# Sequence variants of a minibinder against SdhE

The target is the FAD assembly factor SdhE from Pseudomonadota.

Target sequence: MTEDDPRQKKLKLRAWRRGFREADLILGPFADKHVSTFSPEELDWFERLLEQPDQDLYAWIVDREPVPAAFDGELMRRLKTFRDEVYAKGMTGGG

Starting binder sequence: SDPNEEFAYKEYLAVRLKYFPMFIELAKGDKKLAKKLKKYRDKAQKMLDNAPDDDKEMEKIMKKLKKEYLKLMDENIAYVEKLQ

Folding the sequences together gives this model.
Amino acid sequence: MTEDDPRQKKLKLRAWRRGFREADLILGPFADKHVSTFSPEELDWFERLLEQPDQDLYAWIVDREPVPAAFDGELMRRLKTFRDEVYAKGMTGGG
Amino acid sequence: SDPNEEFAYKEYLAVRLKYFPMFIELAKGDKKLAKKLKKYRDKAQKMLDNAPDDDKEMEKIMKKLKKEYLKLMDENIAYVEKLQ
């Protein structure tokens, strides 16, 4: 029952505040599920990621463009694993 | 393929409304903002309940809902930033 601190709350809202469908449906739930467990370094990474243009962020997440070295790493892999879970649930849960 | 093609706009609105209680909870210390969020939720739920079958018509509805959504989310972010 631990409440998020203000930085965690802000990042959850910013993950949901994008501007198009797939960014909201991937980043929003990912942040809701995981932000409370991020280390300080992971919080810094996520904040920098959310500051990127939505077009670039989307292209990285859906493997349309390579991930820049600045954002390559374990947390990006976790985000892409979460993307796959969202797609699987949409296909199986939507029926 | 394009992830947008995996989700109909009706599903997108349904997911937004599923998570909307969290947005309201985060705003509970600002009664005016919480009331605006609840009004938006109620309006959006009525639109979902009456949603057309045609996904292009639903996309138009989502575009109408988008500007107010973003404005309310920006207000919520600003409120949360002041809590520090």
């Amino acid at each position: 029952m631990t409440e998020d601190d203000p930085r965690q709350k802000k990042l959850k809202l910013r993950a949901w505040r994008r501007g198009f469908r797939e960014a909201d449906l991937i980043l929003g739930p990912f942040a809701d599920k995981h932000v409370s467990t991020f280390s300080p370094e992971e919080l810094d990474w996520f904040e920098r990621l959310l500051e990127q243009p939505d077009q670039d962020l989307y292209a990285w997440i859906v493997d349309r463009e390579p991930v820049p070295a600045a954002f390559d790493g374990e947390l990006m892999r976790r985000l892409k694993t979460f993307r796959d879970e969202v797609y699987a649930k949409g296909m199986t849960g939507g029926g | 393929s394009d992830p947008n093609e995996e989700f109909a706009y009706k599903e997108y609105l349904a997911v937004r409304l599923k998570y909307f209680p969290m947005f309201i909870e985060l705003a509970k210390g600002d009664k005016k903002l919480a009331k605006k969020l609840k009004k938006y939720r109620d309006k959006a739920q009525k639109m979902l309940d009456n949603a057309p079958d045609d996904d292009k018509e639903m996309e138009k509805i989502m575009k109408k809902l988008k500007k107010e959504y973003l404005k309310l989310m920006d207000e919520n972010i600003a409120y949360v930033e002041k809590l520090q």

All structures and binding effects described here are computed and would need to be confirmed by experiment.

(1) The starting binder, which serves as the first lead, receives F23I, I77E and E81D. In helix 1, F23 rests on target W16; in helix 3, I77 lies against target L13, R14 and R17, and E81 against target K10. The predicted effect is weaker binding, and the mutations are dropped. I23 touches target L13 and W16, while E77 and D81 form salt bridges with target R14 and K10, respectively. E77 gives up target L13 and R17, suggesting that charge pairing does not repay the lost hydrophobic packing.

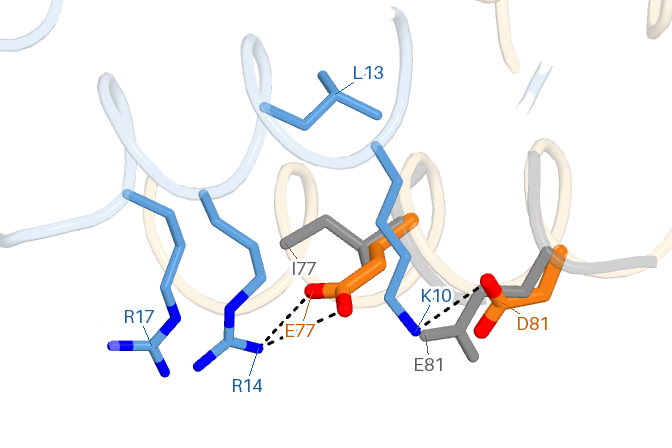
Binder mutations I77E and E81D with target K10, L13, R14 and R17, showing old side chains in gray, new ones in orange and target residues in blue. Throughout, dashed lines are the polar contacts of just the one model drawn; the discussion ignores those that don't recur across predictions.

(2) Y69R and I77S alter helix 3, where Y69 hydrogen-bonds to the backbone of target W16 and I77 covers target L13, R14 and R17. Introduced into this binder, the pair is a large predicted setback. R69 pairs with target D24, but S77 only grazes target L13. The binder shifts, and its F7 loses contact with target R21, L25 and V86, so the original residues may help hold the whole interface in register.

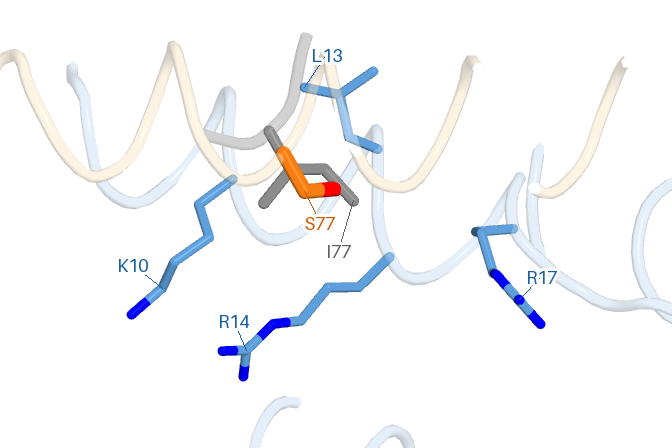
Binder mutation I77S with target K10, L13, R14 and R17.

(3) N76F and E81D replace helix 3 residues that touch target L13 and K10, respectively. The prediction flags this variant as probably binding far more loosely than the current lead. The binder cannot be placed reliably on the target, so no contacts are available to explain the result.

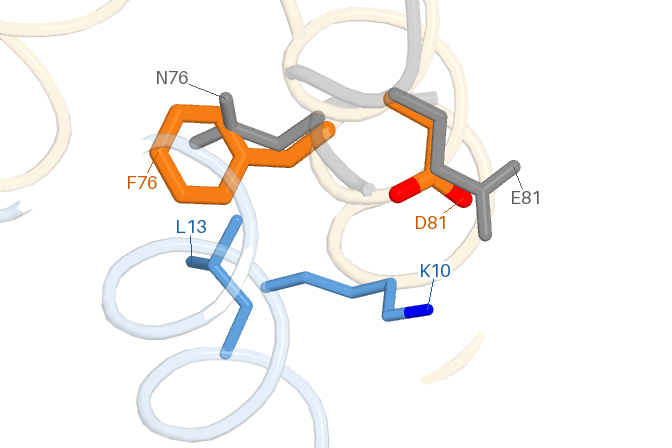
Binder mutations N76F and E81D, overlaid on the earlier design's pose, with target K10 and L13.

(4) N4D is combined with F23W. N4, in the binder's N-terminal loop, makes a backbone hydrogen bond to target R21 and touches target E22, while F23 contacts target W16. Set against the current lead, the variant is predicted to bind more weakly. D4 keeps the backbone bond and adds a hydrogen bond to target Y58, but brings negative charge near target E22; W23 spans target L13 and W16. Either repulsion or the larger ring could be responsible.

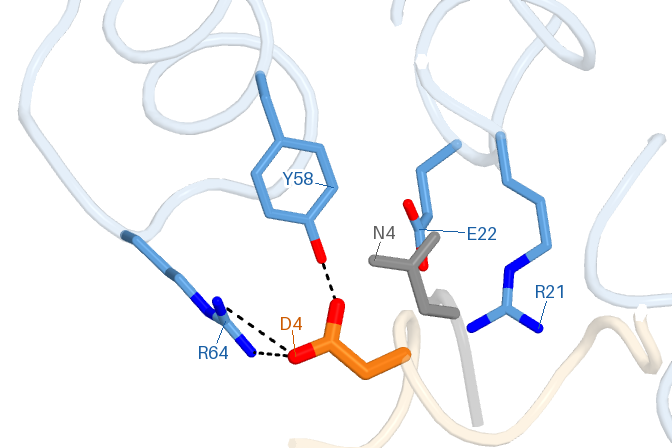
Binder mutation N4D with target R21, E22, Y58 and R64.

(5) Y9D, Y12M and V80Q are made together. Both helix 1 tyrosines contact target R21, and Y12 also touches target L25 and hydrogen-bonds to target D24. V80, in helix 3, sits among target P6, K9, K10 and L13. Compared with the current lead, the variant shows a large loss of predicted affinity. It binds in a different orientation, with D9 lacking a stable partner, M12 on target R64 and Q80 on target W16. Removing aromatic and aliphatic packing at both ends of the interface plausibly undoes the original arrangement.

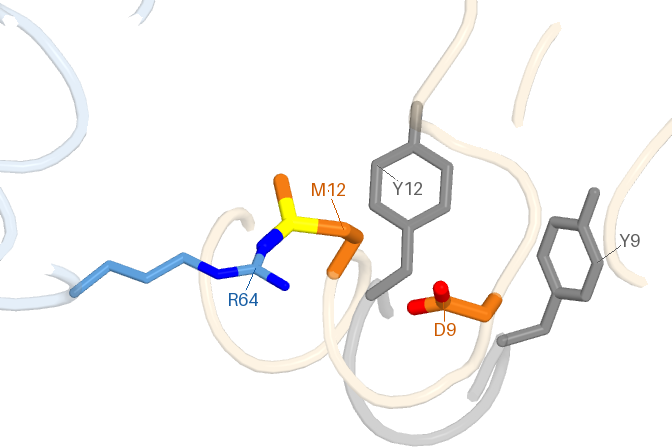
Binder mutations Y12M and Y9D with target R64, the old binder overlaid on the new pose.

(6) E6P and A8S fall in the N-terminal loop, where E6 and A8 make only glancing contact with target M91 and R21, respectively. The predicted effect is stronger binding, and the variant becomes the current lead. Binder P6 rests on target Y87, S8 remains marginal, and binder M22 gains contact with target D32. Proline may help by stiffening the loop and offering its ring to the tyrosine, although neither mutation is tested alone.

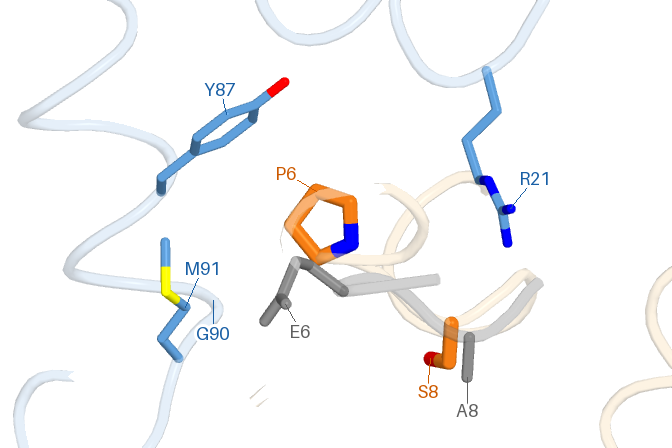
Binder mutations E6P and A8S with target R21, Y87, G90 and M91.

(7) This variant carries F23W, K66E and E81D. F23 touches target W16, E81 touches target K10, and K66, in helix 3, lies against target G19 and hydrogen-bonds to its backbone. In this binder, the combination is a predicted setback. W23 again reaches target L13 and D81 pairs with target K10, but E66 loses the hydrogen bond and sits near the like charge of target D24. That reversal may outweigh the added contacts, including a salt bridge from binder E5 to target R21.

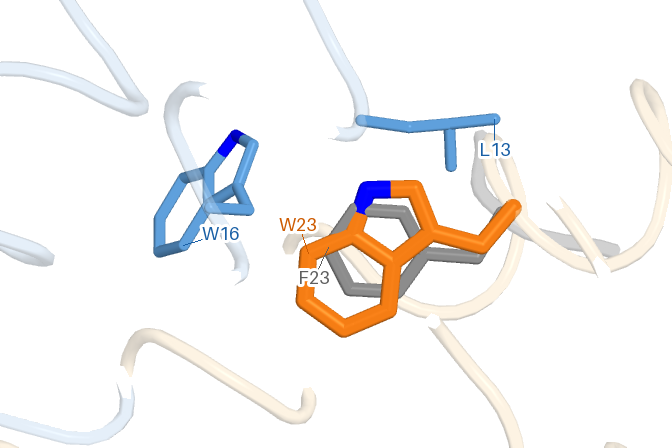
Binder mutation F23W with target L13 and W16.

(8) L70M changes a helix 3 residue that leans on target R17. The prediction flags it as probably indistinguishable in binding from the current lead, and it is not retained. M70 keeps that contact and extends to target R18 and G19. The wider reach may be offset by the cost of ordering a more flexible side chain.

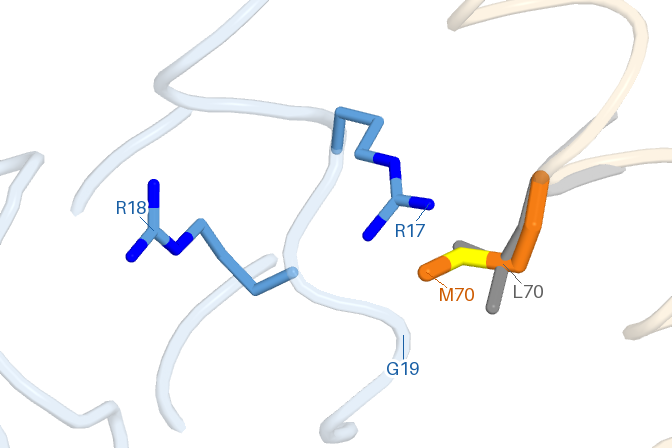
Binder mutation L70M with target R17, R18 and G19.

(9) L70A and E81L replace the helix 3 side chains lying against target R17 and K10, respectively. Relative to the current lead, the variant is expected to bind much more weakly. A70 makes a backbone hydrogen bond to target R17, and L81 still touches target K10. However, binder K66 loses its bond to target G19, and binder M73 leaves target W16. Alanine may be too small to support the surrounding packing, while leucine removes a favorable charge beside a lysine.

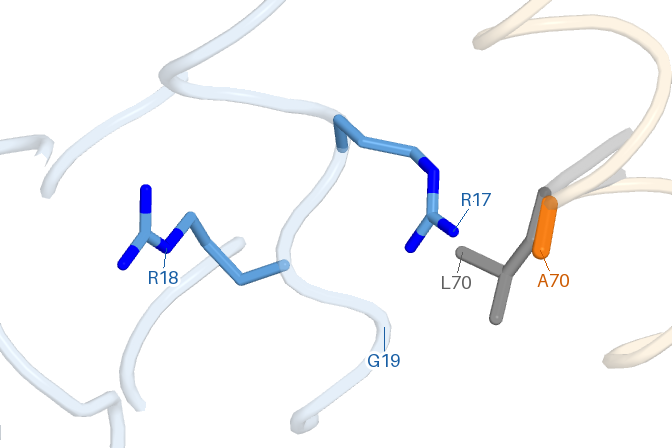
Binder mutation L70A with target R17, R18 and G19.

(10) N4D is now made alone, in a lead whose loop residue N4 hydrogen-bonds to target R64. Compared with the current lead, the variant shows essentially no change in computed affinity and is set aside. D4 merely brushes target E22, and binder M22 loses target K12, so the lost contacts appear dispensable. This points toward F23W as the liability in variant 4, though the loop differs between the two backgrounds.

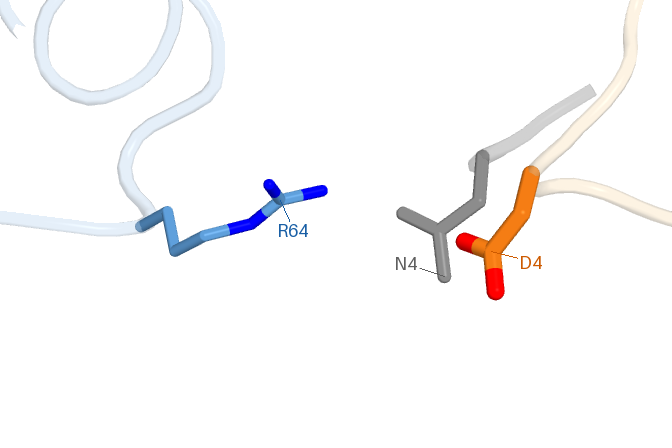
Binder mutation N4D with target R64.

(11) F7W, K66H and N76F are combined. Loop residue F7 makes a backbone hydrogen bond to target R21 and touches target L25 and V86; K66 bonds to target G19, and N76 touches target L13. The expected effect is weaker binding. W7 and F76 preserve their predecessors' contacts, while H66 bonds to the backbone of target R18 instead. Binder L26 and M73 lose target L13 and W16, respectively, suggesting that the added rings disturb how the helices sit.

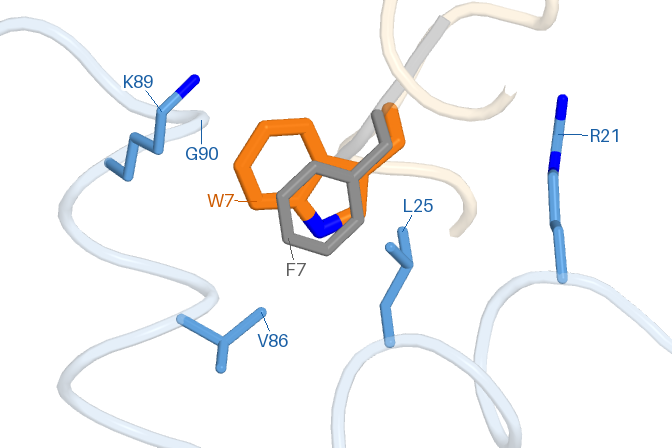
Binder mutation F7W with target R21, L25, V86, K89 and G90.

(12) Y12R and I77R place an arginine in each contacting helix. Y12 engages target R21, D24 and L25, and I77 engages target L13, R14 and R17. Introduced together, they are a major setback for modelled binding. R12 retains only target R21, while R77 touches target L13 and bonds to the backbone of target W16. Binder F7 and Y69 lose their hydrogen bonds to the target. Both sites adjoin target arginines, which probably suit uncharged packing partners better than more positive charge.

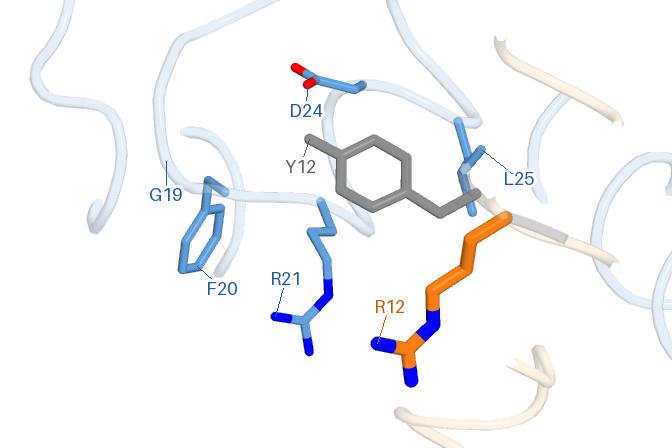
Binder mutation Y12R with target G19, F20, R21, D24 and L25.

(13) N76L alone replaces the helix 3 asparagine beside target L13. The prediction flags this variant as probably binding more loosely than the current lead. L76 keeps that contact, but binder M22, M73 and V80 lose target K12, W16 and P6, respectively. Together with both N76F variants, this suggests that a larger hydrophobic residue here unsettles neighboring packing.

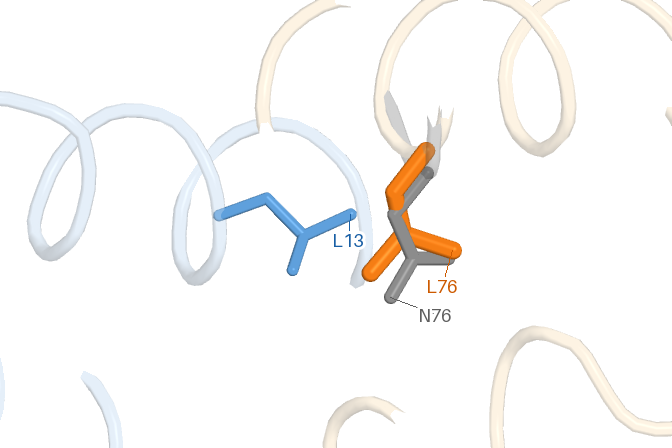
Binder mutation N76L with target L13.

(14) L26I alters a helix 1 residue in contact with target K9 and L13. Set against the current lead, the variant is predicted to bind more tightly, and it takes over as lead. I26 touches the same residues, while binder V80 loses target L13. The contacts do not explain the gain, though the different branching may fit this surface more closely.

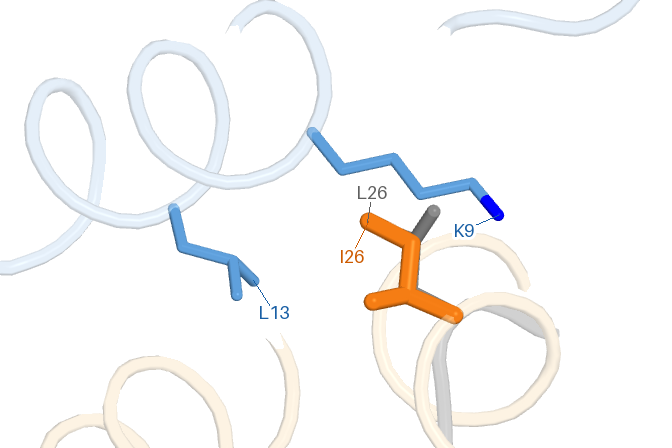
Binder mutation L26I with target K9 and L13.

(15) E5S, Y19R and M47I come next. Loop residue E5 scarcely reaches target R21, Y19 in helix 1 lies against target W16, P29 and D32, and M47 in helix 2 has no consistent target contact. Compared with the current lead, the variant shows a gain in predicted affinity, and all three mutations are carried forward. R19 stays on target W16 and forms a salt bridge with target D32. S5 touches target E22, binder D2 gains hydrogen bonds to target E22 and Y58, and I47 remains uninvolved. The new charge pair and a better-seated loop may both contribute.

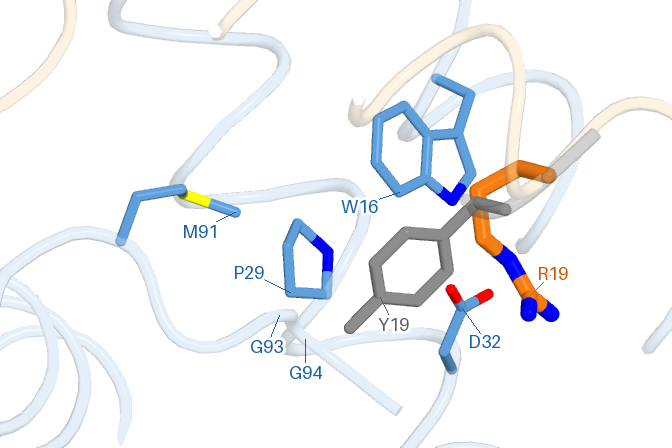
Binder mutation Y19R with target residues including W16, P29 and D32.

(16) D2N and L70K accompany the reversion R19Y. Loop residue D2 bonds to target E22 and Y58 and forms a salt bridge with target R64; R19 engages target W16 and D32, and L70 touches target R17. The computed effect is weaker binding. N2 has no stable partner, Y19 restores its earlier packing without the salt bridge, and K70 puts positive charge beside target R17. Each change plausibly worsens charge complementarity, but their shares cannot be separated.

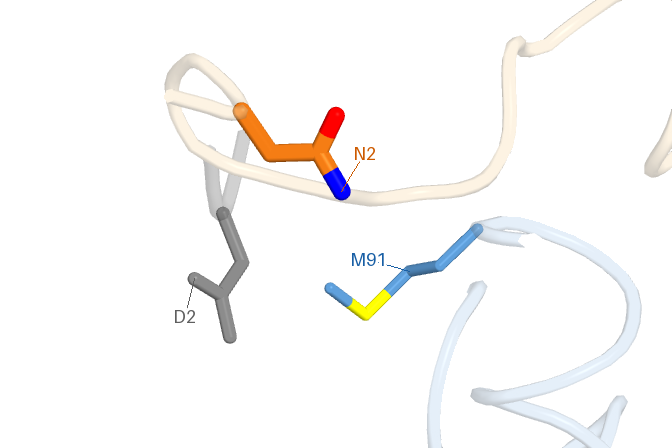
Binder mutation D2N with target M91, the old binder overlaid on the new pose.

(17) Y9W enlarges the helix 1 aromatic residue resting on target R21. Introduced into this binder, it is predicted to be neutral for binding and is not retained. W9 makes the same contact, suggesting that either ring covers the arginine adequately.

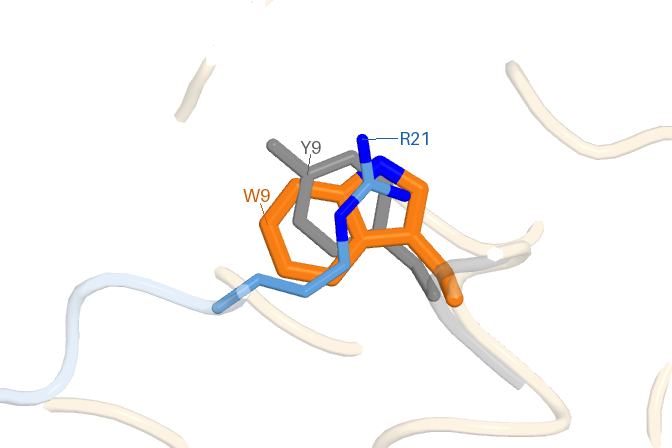
Binder mutation Y9W with target R21.

The best design is variant 15, which carries E5S, E6P, A8S, Y19R, L26I and M47I. It is predicted to bind far better than the starting binder, and its interface is modelled with confidence.

Final binder sequence: SDPNSPFSYKEYLAVRLKRFPMFIEIAKGDKKLAKKLKKYRDKAQKILDNAPDDDKEMEKIMKKLKKEYLKLMDENIAYVEKLQ

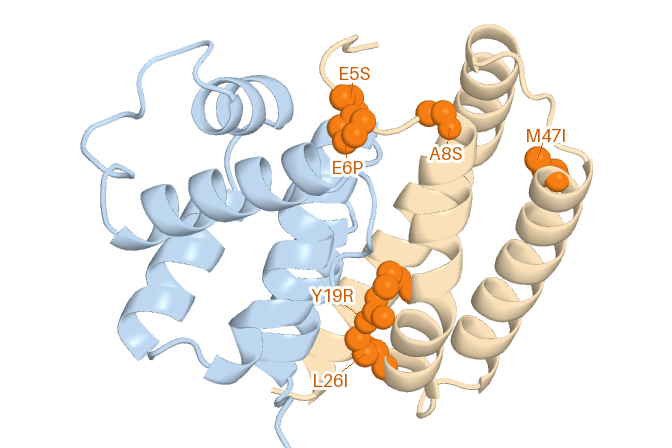
The final complex, with the target in pale blue, the binder in pale orange and side chains that differ from the start as orange spheres.

The predictions favor a binder that covers target L13, W16 and R17 with closely fitted hydrophobic side chains: V15, F23 and I26 from helix 1, and L70, M73 and I77 from helix 3, with V80 alongside. Isoleucine at binder position 26 is the only gain isolated by a single mutation, and position 70 accepts leucine or methionine. Around target R21, D24 and L25, the favored binder presents aromatic residues at positions 7, 9 and 12, with proline at position 6 against target Y87. Polar contacts complete the interface: binder Y12 and Y69 hydrogen-bond to target D24 and the W16 backbone, while binder D2, R19, D55 and D74 pair with target R64, D32, R21 and R17, respectively.

The predictions disfavor a larger hydrophobic residue in place of binder N76. On the less direct evidence of combined mutations, they also argue against tryptophan at binder position 23, alanine or lysine at 70, an acid at 66, polar or charged residues at 77, and replacing Y12 or Y69. Added contacts and salt bridges appear most useful when the existing packing stays intact.